User: The target is the bacterial sporulation protein YqfC: MPRREMVVESLKLPKDSILGASIVTLTGNTDAFVENYRGIIEYTGDLILLQGKTCKIKICGKRLCIDYYTNEDMKISGLIEQICYL

The starting antibody Fv, numbered sequentially along each chain, is: VH: EVQLVQSGAEVKKPGASVKVSCKASGYISDTDIIHWVRQAPGQGLEWIGGIKVYAGKTKYRQKFQGRVTMTADTSTSTVYMELSSLRSEDTAVYYCARAKFIIILGRLVSITDVWGQGTLVTVSS VL: DVQVTQSPSSLSASVGDRVTITCRSSQSLSGRLGYSGLSWYLHKPGKAPQLLIYEVSSRASGVPDRFSGSGSGTDFTLTISSLQPEDFATYYCMQSQIYPLTFGQGTKVEIK

Co-folded model of the target and the binder:
């Protein structure tokens, strides 16, 4: 597909106006992309704890990093060992 | 408290490489970043890149991609920045700086609060 | 990249003067949580940069209360309420919310 799809994705609608559910997309056990998170509760190399709309998202592992983030989206890398909803 | 001590001044020829060290004393968290920032004569501050000390992950400003490599030796609490294919416009004072993270009201806040003393790198023929 | 533009590029002032420096980003630094990754630094020749303000308005440890920061969105201000002899320096804003980190071009504060 030409670059049209990337431009559309970069112009996403505000997530508040669509649906507030958090989305976690895993690529193997080394990468996670979180959409529609509401806040960051804790960040260490072993634990990333996020506030979602209705639940918390607990990501446990080793050498965890937040590679980049916005107020709504976050990219996490490292060795991901466990993901729990709280 | 954290202090950052950098290696001494370097004089290099165009085309050479330079490797600057930045040794941390005191506590460095497993999420802390060491940034590298330079100031050429008569210019402002320019971010080169950063390294997450514990994880070893790097992020480089695009103009330096391919010429810069940042590494960390956690056993000695030392970070290195190597810049290759030096040009005269690379003459600058190079600083390392520690960024820590804190959480304020659900936000992740980066605070770059500790700077090294600077390392003058001069590139001349 | 987020461009960050300071104004003025230089100014002359006397001890006791109120000094205001502005910083404008090319895109909003505001988020849903109401914060901006914007900080201010003081830099003197031969010295390392010194953090003054982080998170728009929070003073770093040991920074006198004559330094204050304000702003939101794309427009930010550093204010020195009563300039002291040690405040003659170059001031930089830096945005750290979106990679790459970017600095303003600097504002040199000189003695009149």
């Amino acid at each position: 597909m030409p670059r049209r799809e990337m431009v559309v994705e970069s112009l996403k609608l505000p997530k508040d106006s669509i649906l507030g559910a958090s989305i976690v997309t895993l690529t193997g056990n080394t990468d996670a992309f979180v959409e529609n998170y509401r806040g960051i509760i804790e960040y260490t190399g072993d634990l990333i704890l996020l506030q979602g709309k209705t639940c918390k998202i607990k990501i446990c592992g080793k050498r965890l990093c937040i590679d980049y983030y916005t107020n709504e989206d976050m990219k996490i890398s490292g060795l991901i060992e466990q993901i729990c909803y709280l | 408290e954290v202090q950052l001590v950098q290696s001494g001044a370097e004089v290099k020829k165009p085309g050479a490489s330079v490797k600057v060290s930045c040794k941390a004393s005191g506590y460095i968290s497993d999420t802390d970043i060491i940034h590298w920032v330079r100031q050429a004569p008569g210019q402002g501050l320019e971010w080169i890149g950063g390294i997450k000390v514990y994880a070893g992950k790097t992020k480089y400003r695009q103009k330096f991609q391919g010429r810069v490599t940042m590494t960390a030796d956690t056993s000695t609490s030392t970070v290195y920045m190597e810049l290759s294919s030096l040009r005269s416009e690379d003459t600058a004072v190079y600083y390392c700086a520690r960024a820590k993270f804190i959480i304020i009201l659900g936000r992740l806040v980066s605070i770059t609060d500790v700077w090294g003393q600077g390392t003058l790198v001069t590139v001349s023929s | 990249d987020v461009q960050v533009t300071q104004s003025p590029s230089s100014l002359s002032a006397s001890v006791g003067d109120r000094v205001t420096i502005t910083c404008r980003s090319s895109q909003s630094l505001s988020g849903r949580l109401g914060y901006s990754g914007l900080s201010w630094y003081l830099h003197k020749p031969g010295k390392a940069p010194q953090l003054l303000i982080y998170e728009v308005s929070s003073r770093a440890s040991g920074v006198p209360d004559r330094f204050s920061g304000s702003g939101s969105g794309t427009d930010f201000t550093l204010t020195i309420s009563s300039l002291q002899p040690e405040d003659f320096a170059t001031y930089y804003c830096m945005q750290s919310q979106i990679y790459p980190l970017t600095f303003g071009q600097g504002t040199k504060v000189e003695i009149k």

Advisor: All the structures and outcomes here are computed predictions, and none has been checked by experiment.

User: For the light-chain Y35V variant, which way does binding to the target move?

Advisor: Neither way, by prediction, so the starting design remains the reference. Light-chain Tyr35 in CDR-L1 only grazes target Tyr69. The smaller valine has no lasting contact and the pose shifts, which suggests that the ring contributes little at this stage.

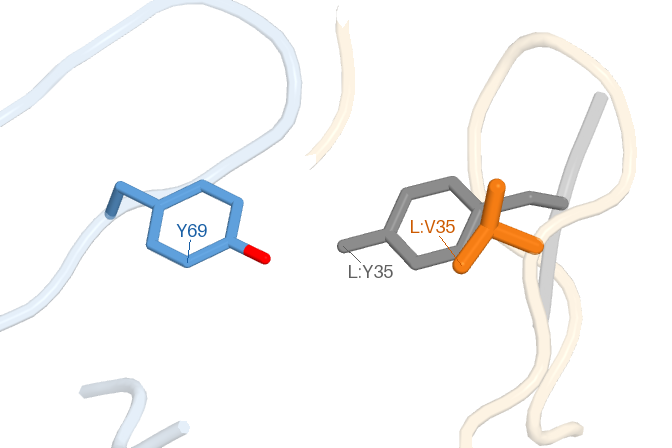
Light-chain Y35V is shown near target Tyr69, with the old side chain gray, the new one orange and the target's residues blue. Here and below, any dashes link polar atoms that lie close in one sampled model; a bond that most other predictions lack is treated as absent in the text.

User: Does the antibody bind better with heavy-chain L108V?

Advisor: No, predicted binding is far worse, and the swap is dropped. Heavy-chain Leu108 in CDR-H3 nestles against target Ile40, Tyr43 and Tyr69, while its backbone hydrogen-bonds to Tyr69. With valine, no reliable pose emerges. Valine is hydrophobic too, but it is shorter and branches nearer the backbone, so it probably cannot fill the same space.

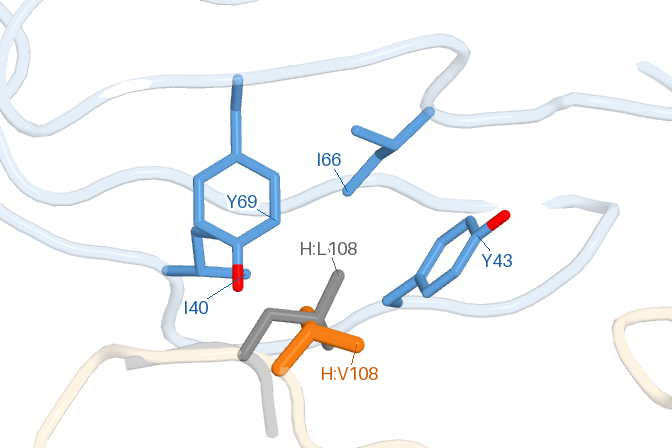
Heavy-chain L108V is shown with target Ile40, Tyr43, Ile66 and Tyr69.

User: What is your verdict on heavy-chain K52R+G106L: a help, a hindrance or neither?

Advisor: A predicted help, and this variant becomes the reference. In CDR-H2, heavy-chain Arg52 keeps the lysine's contact with target Cys65 and its hydrogen bond to the Ile66 backbone, and adds a hydrogen bond to Tyr43. In CDR-H3, heavy-chain Leu106 preserves the glycine's backbone pairing with target Ile40 and lays its side chain against the flanking Gly39 and Ile41. Either addition could matter, and this variant cannot separate them.

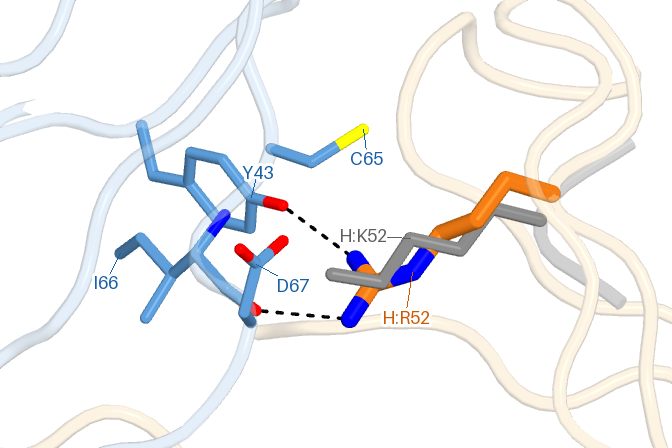
Heavy-chain K52R is shown with target Tyr43, Cys65, Ile66 and Asp67.

User: In which direction does heavy-chain I103V take binding?

Advisor: Downward: modelled binding deteriorates, so isoleucine stays. Heavy-chain Ile103 in CDR-H3 rests against Ile40 and Glu42 on a target strand. Valine still meets Ile40 but trades Glu42 for Ile41. The extra carbon of isoleucine seems to give a better fit along this strand.

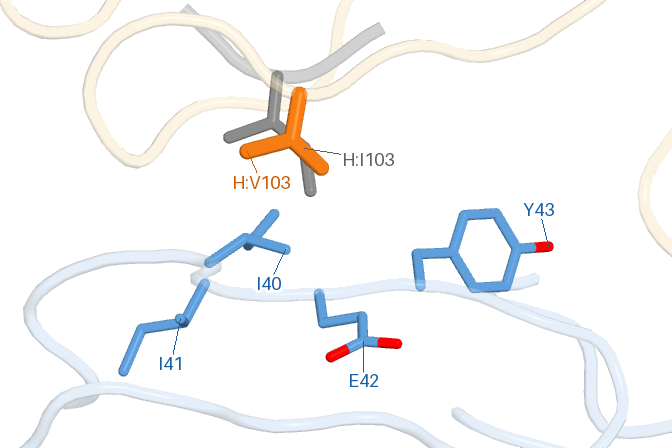
Heavy-chain I103V is shown beside target Ile40, Ile41, Glu42 and Tyr43.

User: Is binding better with heavy-chain T31N+L106G?

Advisor: No, it is expected to be much worse, and neither swap is kept. Heavy-chain Thr31 in CDR-H1 lies against target Tyr43 and Thr44, whereas asparagine touches and hydrogen-bonds to Tyr43 but loses Thr44. Restoring heavy-chain Gly106 retains the backbone bond to target Ile40 while giving up Gly39 and Ile41. Both swaps remove packing, so they may share the blame.

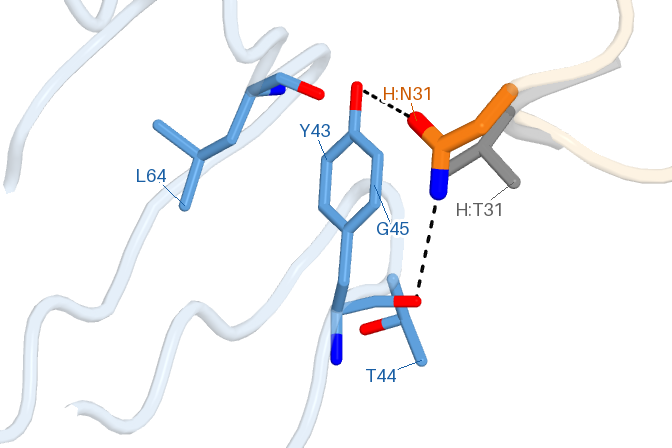
Heavy-chain T31N is shown with target Tyr43, Thr44, Gly45 and Leu64.

User: Does heavy-chain S110P help, hinder or do neither?

Advisor: It helps in the prediction and joins the reference. Heavy-chain Ser110 in CDR-H3 has no stable target contact, and proline only brushes target Tyr69 as the pose shifts. So faint a contact hardly explains the gain. Proline restricts the backbone and may hold the loop in a shape that suits the target.

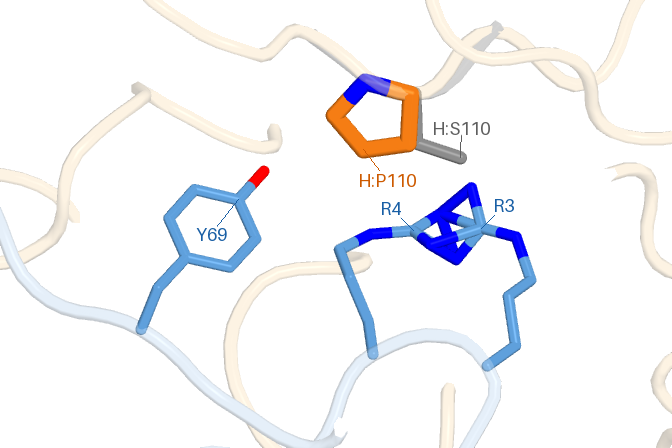
Heavy-chain S110P is shown with target Arg3, Arg4 and Tyr69, with the old binder laid onto the new pose.

User: For heavy-chain I33Y, indicate the direction of any change.

Advisor: Computed binding goes down, and the reference stands. Neither residue at this CDR-H1 position makes a persistent target contact. The pose shifts, however, and heavy-chain Arg52 switches its hydrogen bond from the backbone of target Ile66 to that of Leu64. The bulky ring may act indirectly, by changing how the neighbouring loops sit.

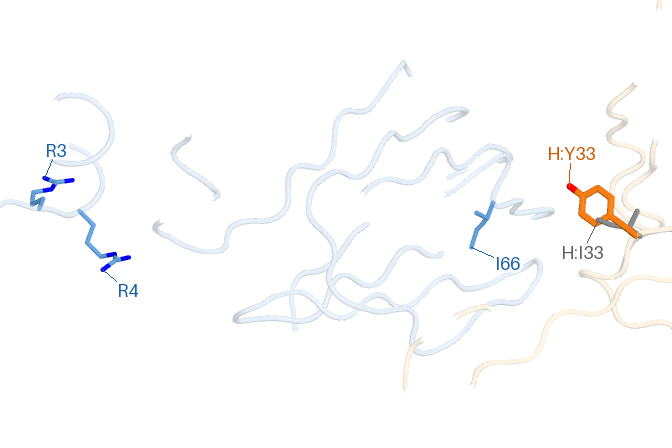
Heavy-chain I33Y is shown with target Arg3, Arg4 and Ile66.

User: Does the antibody bind better with heavy-chain F101G?

Advisor: No, it is predicted to bind far worse, so phenylalanine is retained. Heavy-chain Phe101 in CDR-H3 presses against target Tyr43, and the glycine variant cannot be placed on the target with confidence. Glycine removes the aromatic surface and loosens the backbone, and either effect could undermine the loop's fit.

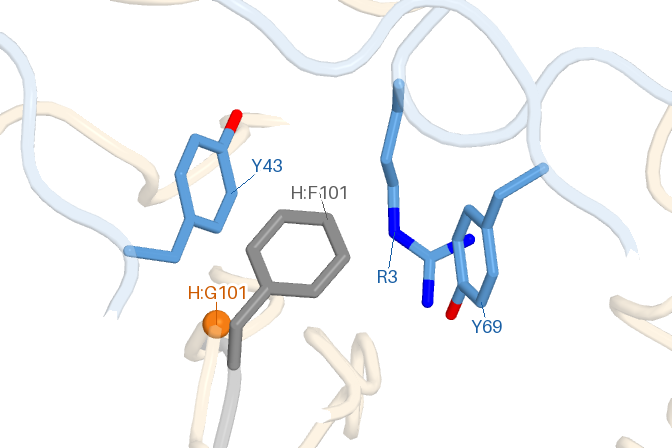
Heavy-chain F101G is shown with target Arg3, Tyr43 and Tyr69, with the variant laid onto the earlier design's pose.

User: How do you judge heavy-chain I51Y + light-chain R32W: help, hindrance or neither?

Advisor: A hindrance to modelled binding, and both swaps are set aside. Heavy-chain position 51 in CDR-H2 has no regular target contact before or after. Light-chain Arg32 in CDR-L1 forms a backbone-to-backbone hydrogen bond with target Asn71, which tryptophan merely skims. In the shifted pose, heavy-chain Tyr54 gains contact with target Gly45 and a hydrogen bond to Asp46, apparently without making up the loss. Neither swap can be singled out.

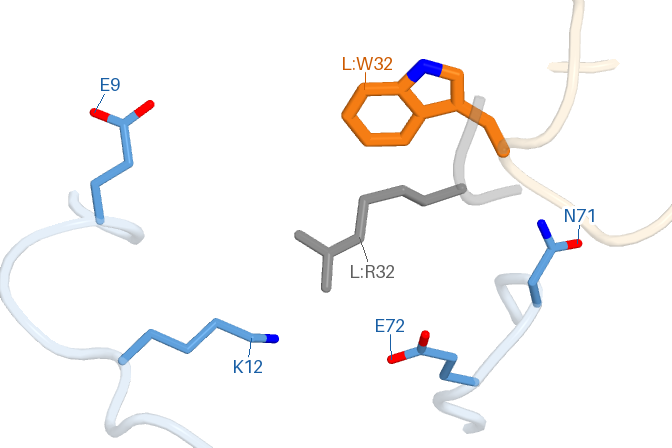
Light-chain R32W is shown with target Glu9, Lys12, Asn71 and Glu72.

User: Which way does binding go with heavy-chain R52N?

Advisor: There is no clear predicted change, so the reference keeps arginine. Asparagine still touches target Cys65 but lacks the hydrogen bonds to Tyr43 and the Ile66 backbone. The pose adjusts, bringing heavy-chain Ala55 against target Arg63 and light-chain Arg32 against target Asn71. Either these contacts compensate, or the arginine's hydrogen bonds are worth less than they appear.

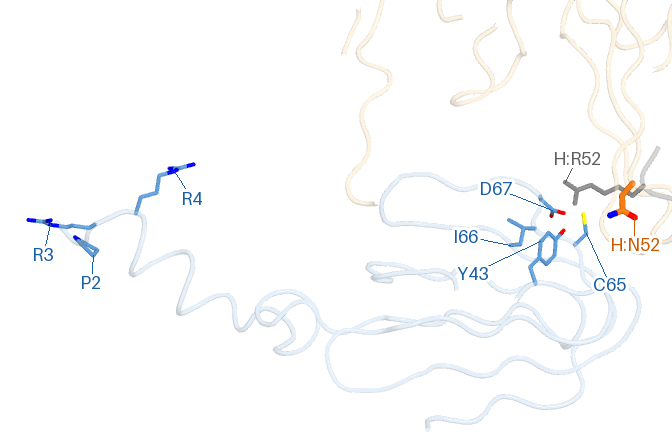
Heavy-chain R52N is shown with target residues including Tyr43, Cys65, Ile66 and Asp67.

User: Is binding better with heavy-chain R52N + light-chain R32S?

Advisor: No, it is computed to be about the same, and the reference is unchanged. Heavy-chain Asn52 again keeps only target Cys65, and heavy-chain Ala55 meets target Arg63 in a shifted pose. Light-chain Ser32 loses the backbone bond to target Asn71 and scarcely reaches that residue. Since R52N alone is also neutral, neither that bond nor a positive charge at light-chain position 32 seems essential here.

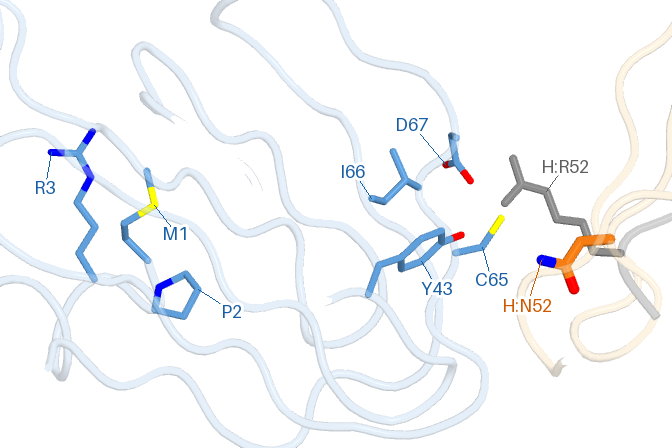
Heavy-chain R52N is shown with target residues including Arg3, Tyr43, Cys65 and Ile66.

User: What is the verdict on heavy-chain L105E + light-chain R32K?

Advisor: A help to predicted binding, and both swaps enter the reference. Heavy-chain position 105 in CDR-H3 makes no sustained target contact as leucine or glutamate. Light-chain Lys32 keeps the positive charge and the same backbone bond to target Asn71. The contacts therefore do not explain the improvement or show which swap is responsible.

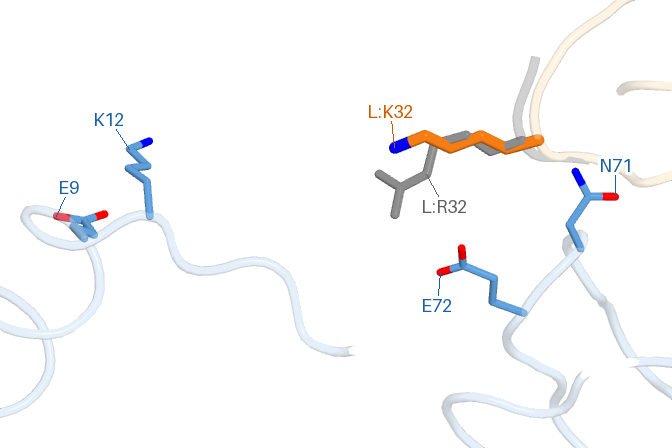
Light-chain R32K is shown with target Glu9, Lys12, Asn71 and Glu72.

User: In which direction does heavy-chain T31N move binding on its own?

Advisor: Downward in the prediction, so threonine stays. Asparagine contacts target Tyr43 and hydrogen-bonds to its backbone, but again loses Thr44. Elsewhere, heavy-chain Tyr54 gains target Gly45 and Arg63, while light-chain Leu33 loses target Thr70. The new bond apparently cannot replace the threonine's fit. The drop is smaller than with heavy-chain T31N+L106G, hinting that Leu106 matters too, although the references differ.

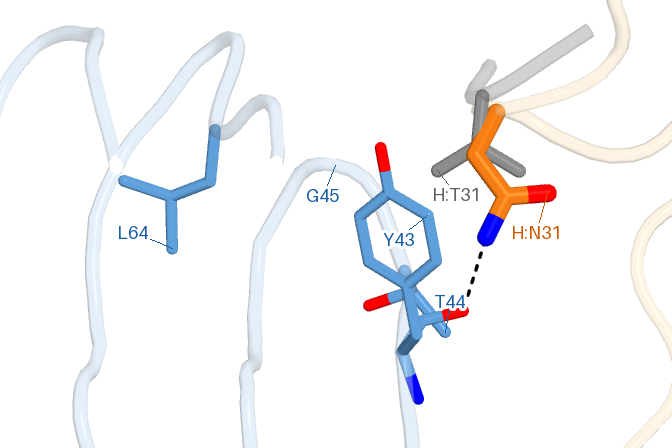
Heavy-chain T31N is shown beside target Tyr43, Thr44, Gly45 and Leu64.

User: Does the antibody bind better with heavy-chain D30I?

Advisor: No, modelled binding is far worse, and the swap is discarded. Heavy-chain Asp30 in CDR-H1 sits against target Thr44 and hydrogen-bonds to the Gly45 backbone, despite the nearby negative charge of target Asp46. Isoleucine removes that repulsion and touches Gly45, but loses both the bond and the Thr44 contact. Light-chain Leu33 also parts from target Thr70. The polar anchor probably outweighs the cost of the like charges.

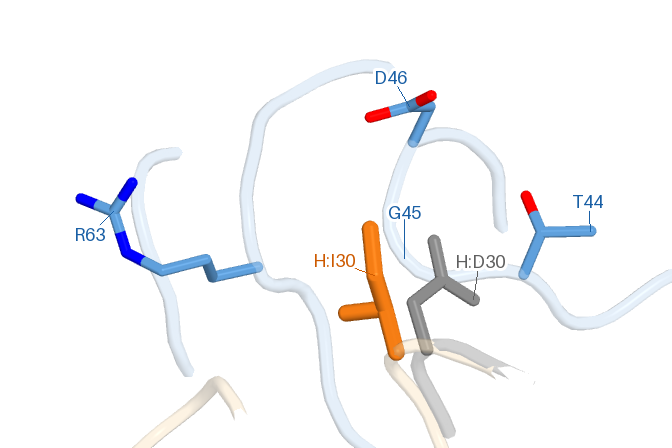
Heavy-chain D30I is shown with target Thr44, Gly45, Asp46 and Arg63.

User: Is heavy-chain Y54W + light-chain L33H a help, a hindrance or neither?

Advisor: Neither, really, as predicted, so the reference holds. Heavy-chain position 54 in CDR-H2 only grazes target Arg63 with either ring. Light-chain Leu33 rests on target Thr70, whereas histidine lightly touches Tyr69, Thr70 and Asn71. Both positions may be tolerant, though opposing effects could also cancel.

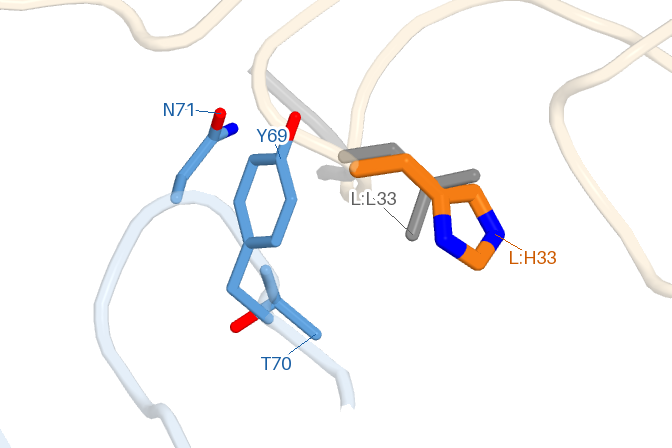
Light-chain L33H is shown with target Tyr69, Thr70 and Asn71.

User: Which design is best overall?

Advisor: The one carrying heavy-chain K52R+L105E+G106L+S110P and light-chain R32K. Its predicted binding is far better than the starting design's, and its interface is modelled with confidence.

Its sequence is: VH: EVQLVQSGAEVKKPGASVKVSCKASGYISDTDIIHWVRQAPGQGLEWIGGIRVYAGKTKYRQKFQGRVTMTADTSTSTVYMELSSLRSEDTAVYYCARAKFIIIELRLVPITDVWGQGTLVTVSS VL: DVQVTQSPSSLSASVGDRVTITCRSSQSLSGKLGYSGLSWYLHKPGKAPQLLIYEVSSRASGVPDRFSGSGSGTDFTLTISSLQPEDFATYYCMQSQIYPLTFGQGTKVEIK

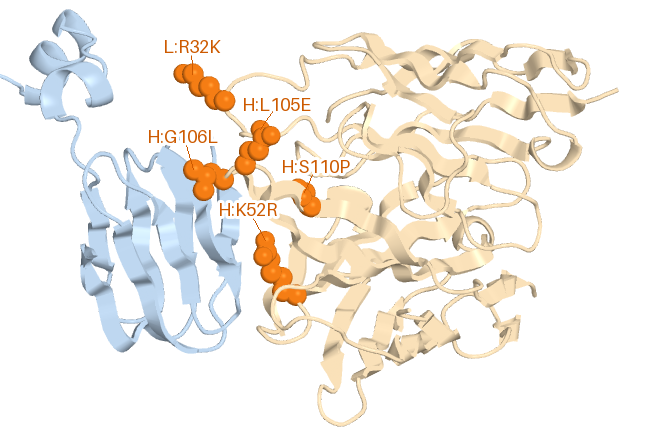
The whole final complex is shown with the target pale blue, the binder pale orange and the side chains that differ from the start as orange spheres.

User: What does this target want from a binder?

Advisor: The predictions favor a hydrophobic CDR-H3 face against the target strand from Gly39 to Tyr43 and nearby Tyr69. On the heavy chain, that means aromatic Phe101 and full-sized aliphatic Ile103 and Leu108, probably aided by Leu106, with Pro110 perhaps steadying the loop. Beside this patch, they favor heavy-chain Asp30 accepting a hydrogen bond from the target Gly45 backbone, and compact heavy-chain Thr31 spanning target Tyr43 and Thr44.

Heavy-chain Lys57 forms a salt bridge with target Asp67 and a hydrogen bond to Ser77, though no variant tests it. CDR-L1 lines target Tyr69 to Asn71, holding Asn71 through backbone hydrogen bonds. Heavy-chain position 52 accepts arginine or asparagine, and light-chain position 32 appears to accept arginine, lysine or serine.

The predictions argue against shrinking the hydrophobic CDR-H3 contacts, replacing heavy-chain Asp30 with a nonpolar residue such as isoleucine, trading the packing of heavy-chain Thr31 for an asparagine's hydrogen bond, or putting a bulky tyrosine at heavy-chain position 33.